Mutating a minibinder against an HTH hxlR-type protein

The target is an HTH hxlR-type domain-containing protein from Methanomicrobiales.

Target sequence: MTKNTRKHPYHCPVEAAFDRIGGRWKASIIWIIGYGSIRYSKIKDTIPHITAHMLSLQLKSLEEDGLIIRTQYEEIPPRVEYCLTESGLALLPALSTLCDWAAIHYPDQIPAGYVKRNPGGEICSDVLQSCSSGANDQV

Starting binder: QKSLIQQFMEDYLERNPEVKKQFEEYRKKNPGSDDEDIEDFFYNLIFNWGSPEDIEKFYEVLEKEQ

Backbone model:
Amino acid sequence: MTKNTRKHPYHCPVEAAFDRIGGRWKASIIWIIGYGSIRYSKIKDTIPHITAHMLSLQLKSLEEDGLIIRTQYEEIPPRVEYCLTESGLALLPALSTLCDWAAIHYPDQIPAGYVKRNPGGEICSDVLQSCSSGANDQV
Amino acid sequence: QKSLIQQFMEDYLERNPEVKKQFEEYRKKNPGSDDEDIEDFFYNLIFNWGSPEDIEKFYEVLEKEQ
Repeated sequence: MTKNTRKHPYHCPVEAAFDRIGGRWKASIIWIIGYGSIRYSKIKDTIPHITAHMLSLQLKSLEEDGLIIRTQYEEIPPRVEYCLTESGLALLPALSTLCDWAAIHYPDQIPAGYVKRNPGGEICSDVLQSCSSGANDQV
Repeated sequence: QKSLIQQFMEDYLERNPEVKKQFEEYRKKNPGSDDEDIEDFFYNLIFNWGSPEDIEKFYEVLEKEQ
């Protein structure tokens, strides 16, 4: 598991960033949750080819790194949703820049008709409130 | 022979009758489901509804299966 305290400082801060968001799935998961608080099953349905087991491991890692939290709401039966922390929300502009870069430099690898919709654009303060207040059915 | 995940699933459902009803309704509506489909549905149940304690225990089971 990834709970270990690092023995040595990173050579560059970008290394610390990619330890948290690197790999195939984590950036996409953060992006999806950035649209607002969301249920596990909806995250899974939104990401093609991710298995339930893999998603659970990615969510655990993101939670341990302080980028997401899971909230259990007082309902009957109680529901659980995931939302971004302040640290996770702060990553959205960087991820948006990476999306732009990839669309420019690898256009043949982007789905035809792709239109980027920034999850934290003009509504960043609404996303923060969404994380604290409950479900968002947009994804 | 039951896997650790299968054992956890059965124990969790026994402790949570409302979730168990959802699981049984899924089984009745999906009689052709294989073990992978059933397990996938259980992930949805525990991560959508599970308490922090149950999710933590489930992660411990996942570590042992690896």

All the structures and effects on binding described here come from computational prediction, not from laboratory measurement.

Problem 1. The starting binder is our first reference, the design to beat. What happens when its fourth helix receives the mutation I55E?

Solution. I55E scores far below the reference. Isoleucine rests against target R70, whereas the glutamate variant cannot be placed reliably on the target. An acid beside an arginine looks attractive, but this spot probably depends on nonpolar contact.

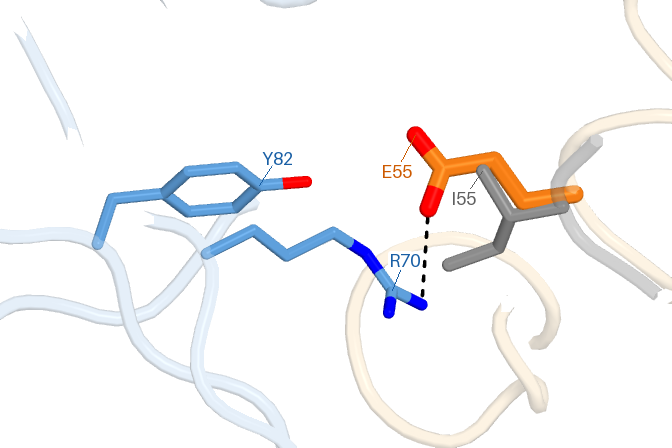
I55E beside target R70 and Y82, with the old side chain in gray, the new one in orange and target residues in blue. In every panel, a dashed line is a polar contact in that particular model; the description keeps to bonds found in a majority of the models.

Problem 2. How does Y43M, in the binder's third helix, fare?

Solution. Y43M is predicted to be very harmful. Tyrosine lies against target Y40, A52, H53 and S56 and hydrogen-bonds to that histidine. With methionine, no dependable complex emerges, perhaps because a flexible chain replaces neither the broad ring nor its hydroxyl.

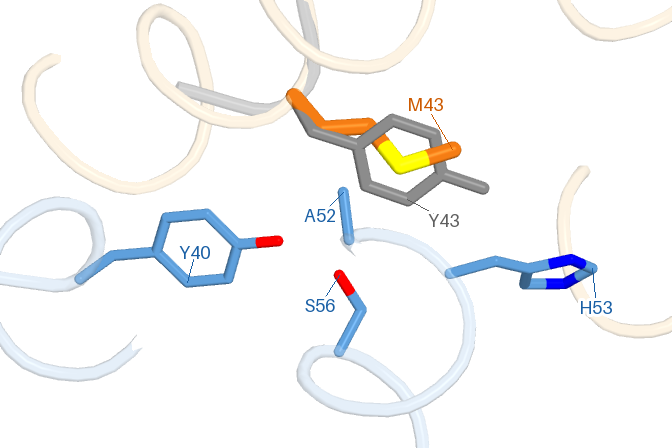
Y43M among target Y40, A52, H53 and S56.

Problem 3. Further along that helix, N48D turns an amide into an acid. What follows?

Solution. N48D scores far above the reference and takes its place. Like asparagine, aspartate hydrogen-bonds to target S41 and to the backbone of target Y40, S41 and V80. It adds a salt bridge with target R39, while binder D40 and N44 gain hydrogen bonds to target K44. The likely advantage is a complementary charge with almost no change in shape.

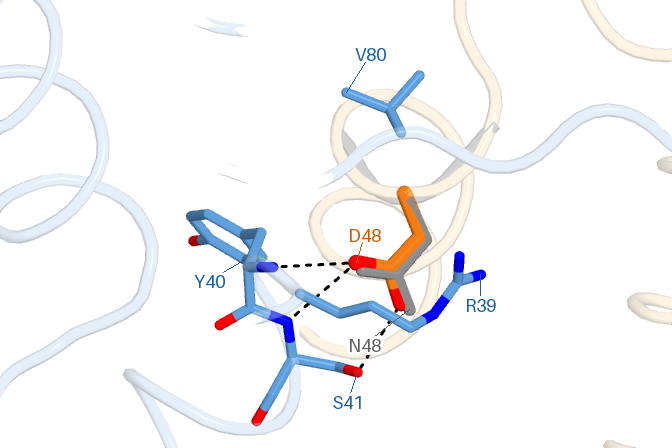
N48D with target R39, Y40, S41 and V80.

Problem 4. With D48 carried forward, what does Y43K do?

Solution. Y43K is expected to hurt badly. The ring that covers target Y40, A52, H53 and S56 is gone, and the binder's position becomes uncertain. A charged, flexible lysine seems poorly suited to being enclosed against this patch.

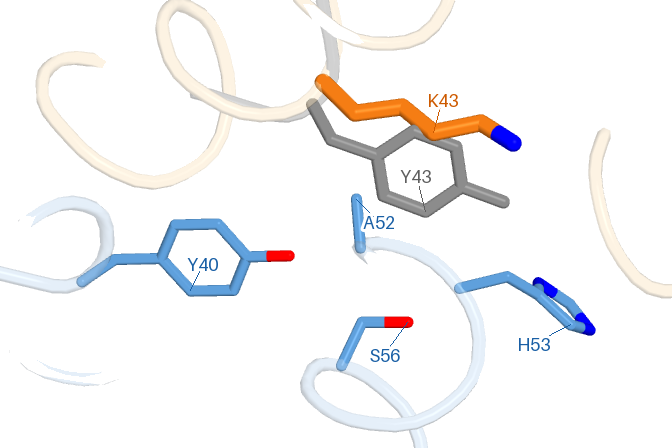
Y43K facing target Y40, A52, H53 and S56.

Problem 5. E63A removes a charge from the binder's fourth helix. What is the effect?

Solution. E63A is predicted to be harmless but no improvement, so the reference stays. Although E63 touches target M1 in the starting design, it has no stable partner in the reference, and alanine finds none either. A new backbone hydrogen bond from binder G50 to target Q72 brings no evident benefit.

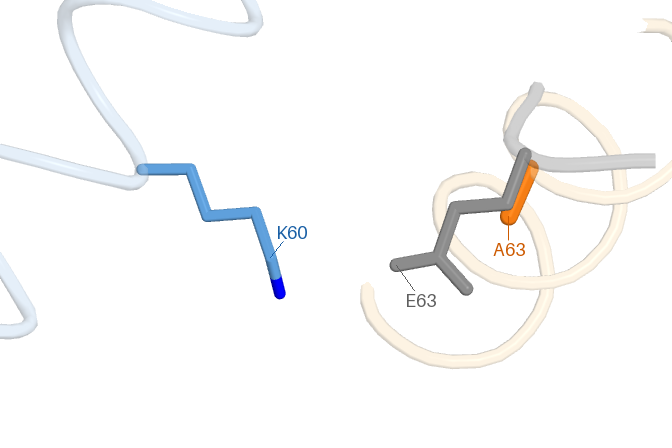
E63A near target K60.

Problem 6. What comes of exchanging one ring for another in the third helix, with F47H?

Solution. F47H is predicted to be helpful, and the design carrying H47 and D48 becomes the reference. Histidine keeps phenylalanine's contacts with target Y40 and S56 and adds hydrogen bonds to target S56 and Y82. Binder residues 46 and 47 also gain backbone hydrogen bonds to target R70. A polar ring apparently suits a site lined with hydroxyl groups.

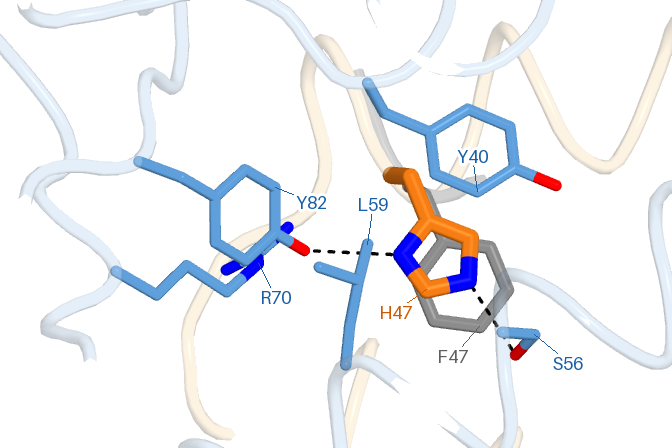
F47H among target Y40, S56, L59, R70 and Y82.

Problem 7. Suppose that histidine becomes aspartate. Where does H47D land?

Solution. H47D scores far below the reference. Histidine offers both a ring against target Y40 and hydrogen bonds to target S56 and Y82, while aspartate yields no trustworthy arrangement. Polarity alone seems insufficient, though the lost ring and the added charge cannot be told apart as causes.

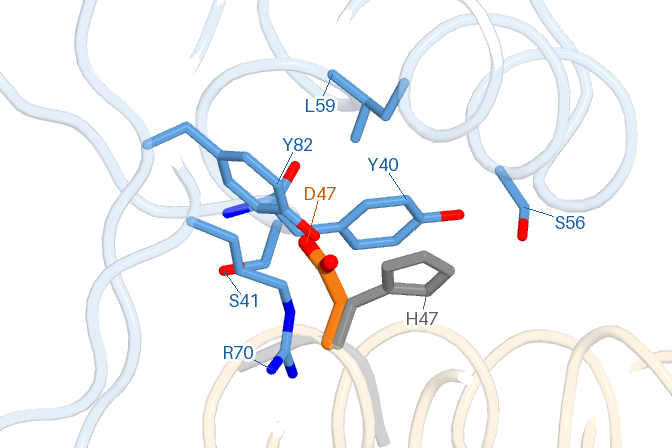
H47D laid onto the reference's pose, with target Y40, S56, R70 and Y82.

Problem 8. What if I46A trims the neighbouring binder side chain?

Solution. I46A is expected to hurt greatly. The backbone hydrogen bond to target R70 survives, so this residue's own contacts do not explain the result. Elsewhere, binder D40 and N44 lose their bonds to target K44, salt bridge included. Isoleucine may support the binder's fold and so hold the third helix in position.

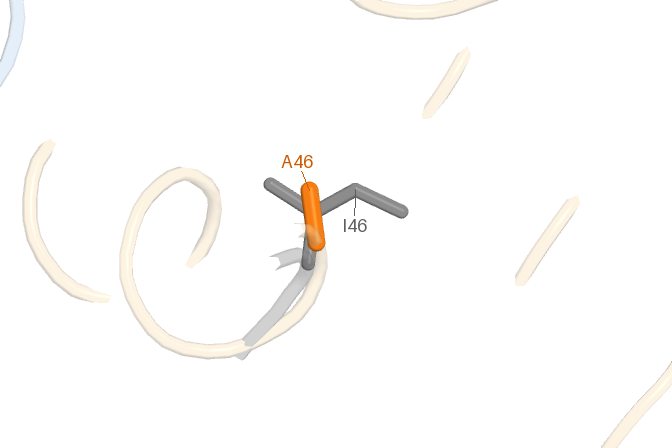
I46A, with no target residue close enough to be drawn.

Problem 9. How does D48Q, which installs a longer, neutral side chain, compare?

Solution. D48Q scores below the reference. The salt bridge with target R39 and the hydrogen bonds to target Y40, S41 and V80 give way to backbone-mediated bonds with target Q72 and P78. These new partners appear not to make up for aspartate's network.

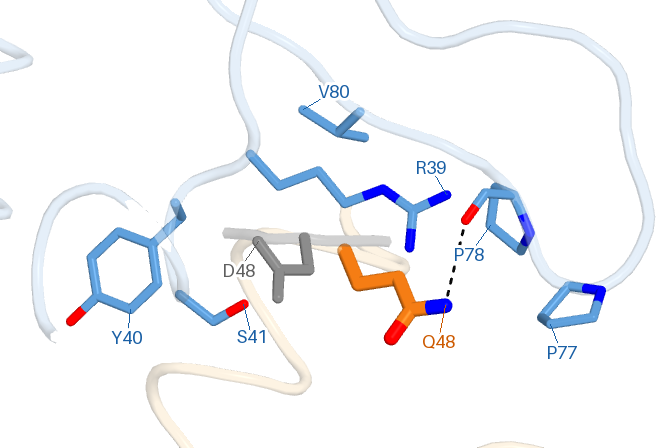
D48Q with target R39, Y40, S41, P77, P78 and V80.

Problem 10. D48N restores the original asparagine, now alongside H47. What should we expect?

Solution. D48N is predicted to be strongly harmful. Asparagine still touches target R39 and bonds to the backbone of target Y40 and V80, but it loses the salt bridge and the hydrogen bonds to target S41. Because the two side chains are so alike in size, the comparison points to charge.

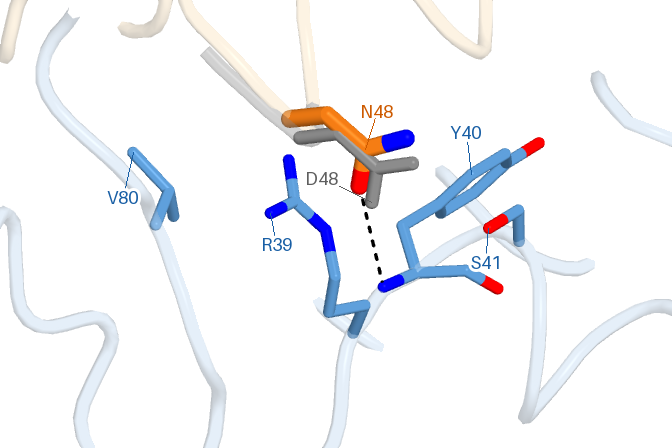
D48N beside target R39, Y40, S41 and V80.

Problem 11. In the loop after the binder's third helix, what does G50L bring?

Solution. G50L scores far below the reference. Leucine keeps the backbone hydrogen bond to target R70 and adds one to target Q72. However, binder E18 leaves target P77, and binder D40 and N44 lose hydrogen bonds to target K44. The loop may need glycine's small size or backbone freedom to seat the binder.

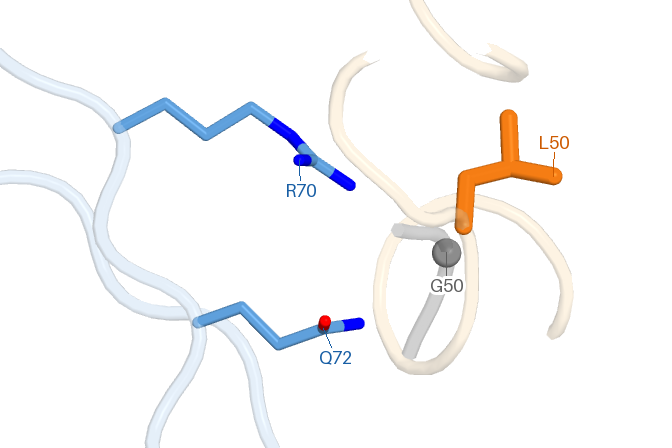
G50L near target R70 and Q72.

Problem 12. What happens with an aromatic ring at binder position 48, in D48Y?

Solution. D48Y is expected to hurt severely. Aspartate fits closely against target R39, Y40 and S41, but the tyrosine variant has no convincing placement. The ring is probably too bulky here, and it offers the arginine no opposite charge.

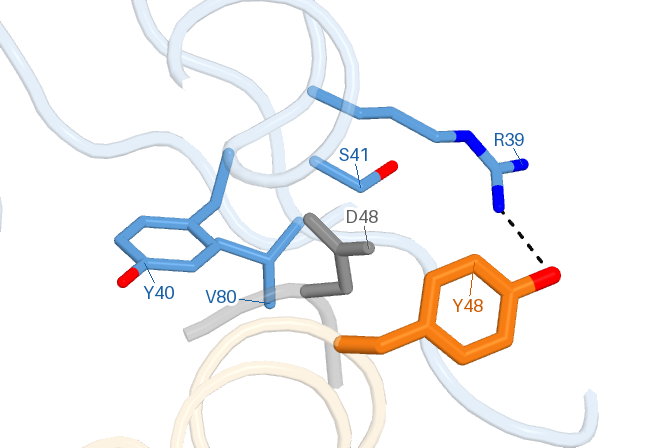
D48Y alongside target R39, Y40, S41 and V80.

Problem 13. Y43I gives the binder a branched, nonpolar side chain. How does this trial turn out?

Solution. Y43I is predicted to be very harmful. Isoleucine still meets target Y40, A52 and H53, but lacks tyrosine's contact with target S56 and its hydrogen bond to target H53. Hydrogen bonds to target K44 also disappear. Nonpolar contact alone seems not to satisfy this patch.

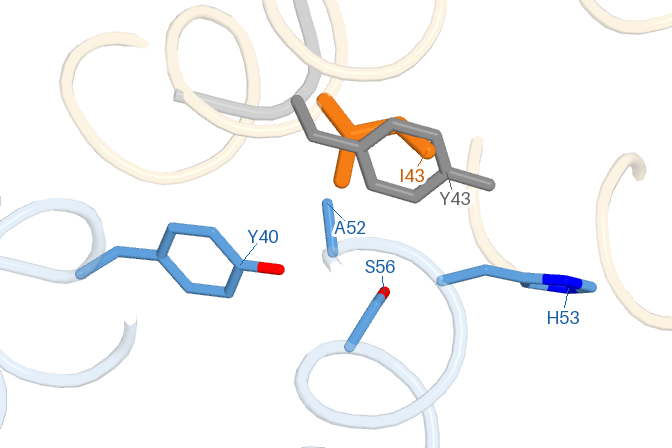
Y43I with target Y40, A52, H53 and S56.

Problem 14. D40E lengthens an acid in the binder's third helix by one carbon. What results?

Solution. D40E scores below the reference. The salt bridge with target K44 remains, but the backbone hydrogen bond to that lysine goes, as does the bond from binder N44. The shorter acid presumably allows a better local geometry.

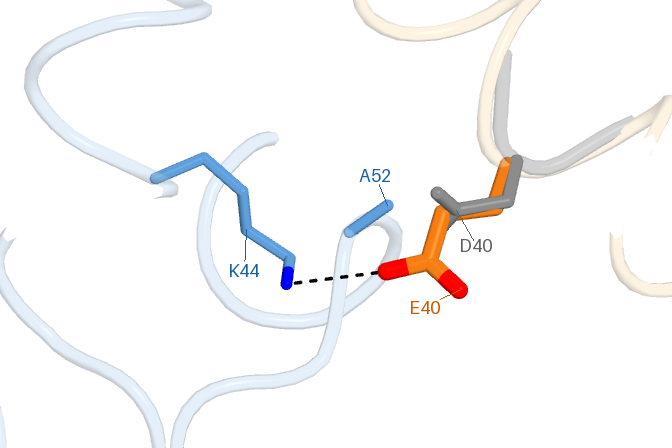
D40E near target K44 and A52.

Problem 15. And what of a smaller, polar ring at position 48, with D48H?

Solution. D48H is expected to hurt a great deal. Histidine touches target R39, Y40 and S41 and still hydrogen-bonds to the serine. It gives up the salt bridge and the bonds to the backbone of target Y40 and V80, again suggesting that the site prefers a compact acid.

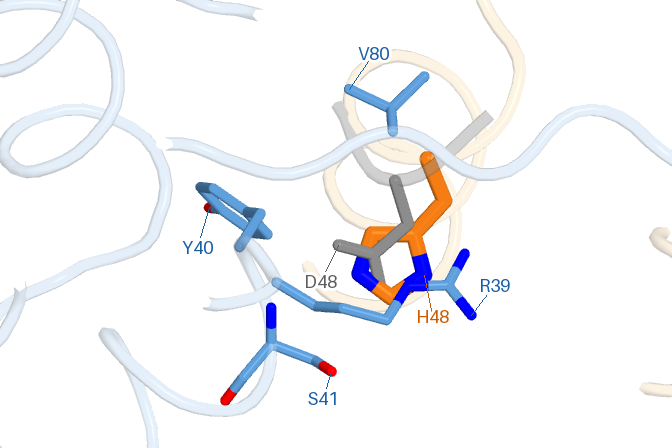
D48H among target R39, Y40, S41 and V80.

Problem 16. At the binder's C-terminus, what does Q66T do?

Solution. Q66T scores about level with the reference and is not carried forward. Glutamine only grazes target H53, and threonine makes no lasting contact, so there is probably little to lose here.

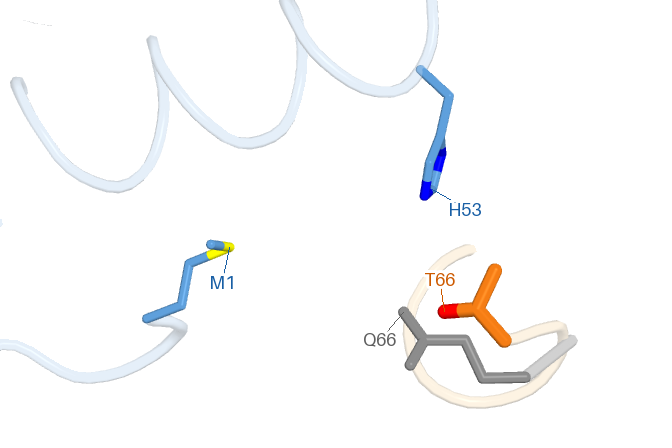
Q66T with target M1 and H53.

Problem 17. How does leucine fare in place of tyrosine, in Y43L?

Solution. Y43L is predicted to be highly harmful. Tyrosine spans target Y40, A52, H53 and S56, whereas leucine leaves the binding mode unresolved. Like methionine, lysine and isoleucine, it lacks both the ring and the hydroxyl, so either or both may matter.

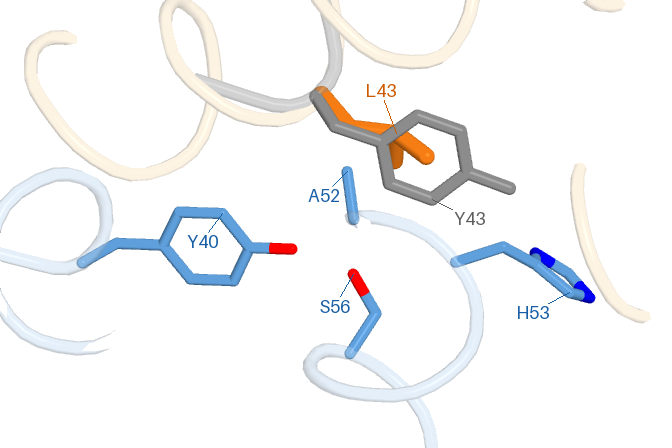
Y43L beside target Y40, A52, H53 and S56.

Problem 18. F58Q replaces a ring in the binder's fourth helix with an amide. What is the outcome?

Solution. F58Q scores far below the reference. Phenylalanine only brushes target S56, which hardly explains why the glutamate-sized but neutral glutamine leaves no reliable complex. The ring may instead help hold the binder's own helices together.

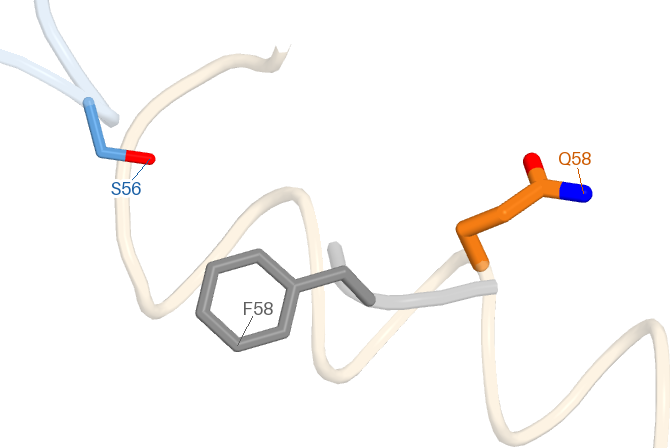
F58Q laid onto the reference's pose, near target S56.

The best design overall carries N48D and F47H. It scores far above the starting binder, and its interface is predicted with confidence.

Final binder: QKSLIQQFMEDYLERNPEVKKQFEEYRKKNPGSDDEDIEDFFYNLIHDWGSPEDIEKFYEVLEKEQ

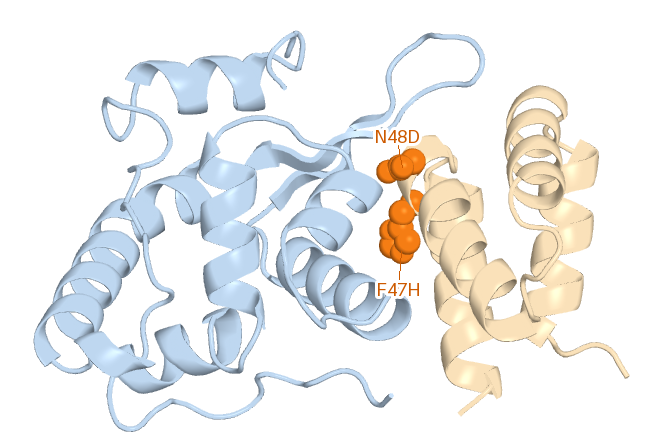
The whole final complex, with the target in pale blue, the binder in pale orange and the side chains changed by F47H and N48D as orange spheres.

What, then, does this target want? The predictions favor an interface carried by the binder's third helix. They prefer aspartate at 48, for target R39 and the backbone beside it, and histidine at 47, to lie against target Y40 and hydrogen-bond to target S56 and Y82. They also favor tyrosine at 43 for the patch around target H53, a short acid at 40 for target K44 and, in the fourth helix, nonpolar isoleucine at 55 against target R70. Binder W49, Y59 and L62 make contacts too, but no trial tests them.

The predictions argue against non-aromatic replacements at 43, neutral or larger residues at 48, and acids at 47 or 55. Binder positions 63 and 66 tolerate the changes tried, while I46, G50 and F58 appear best left alone despite having little side-chain contact with the target.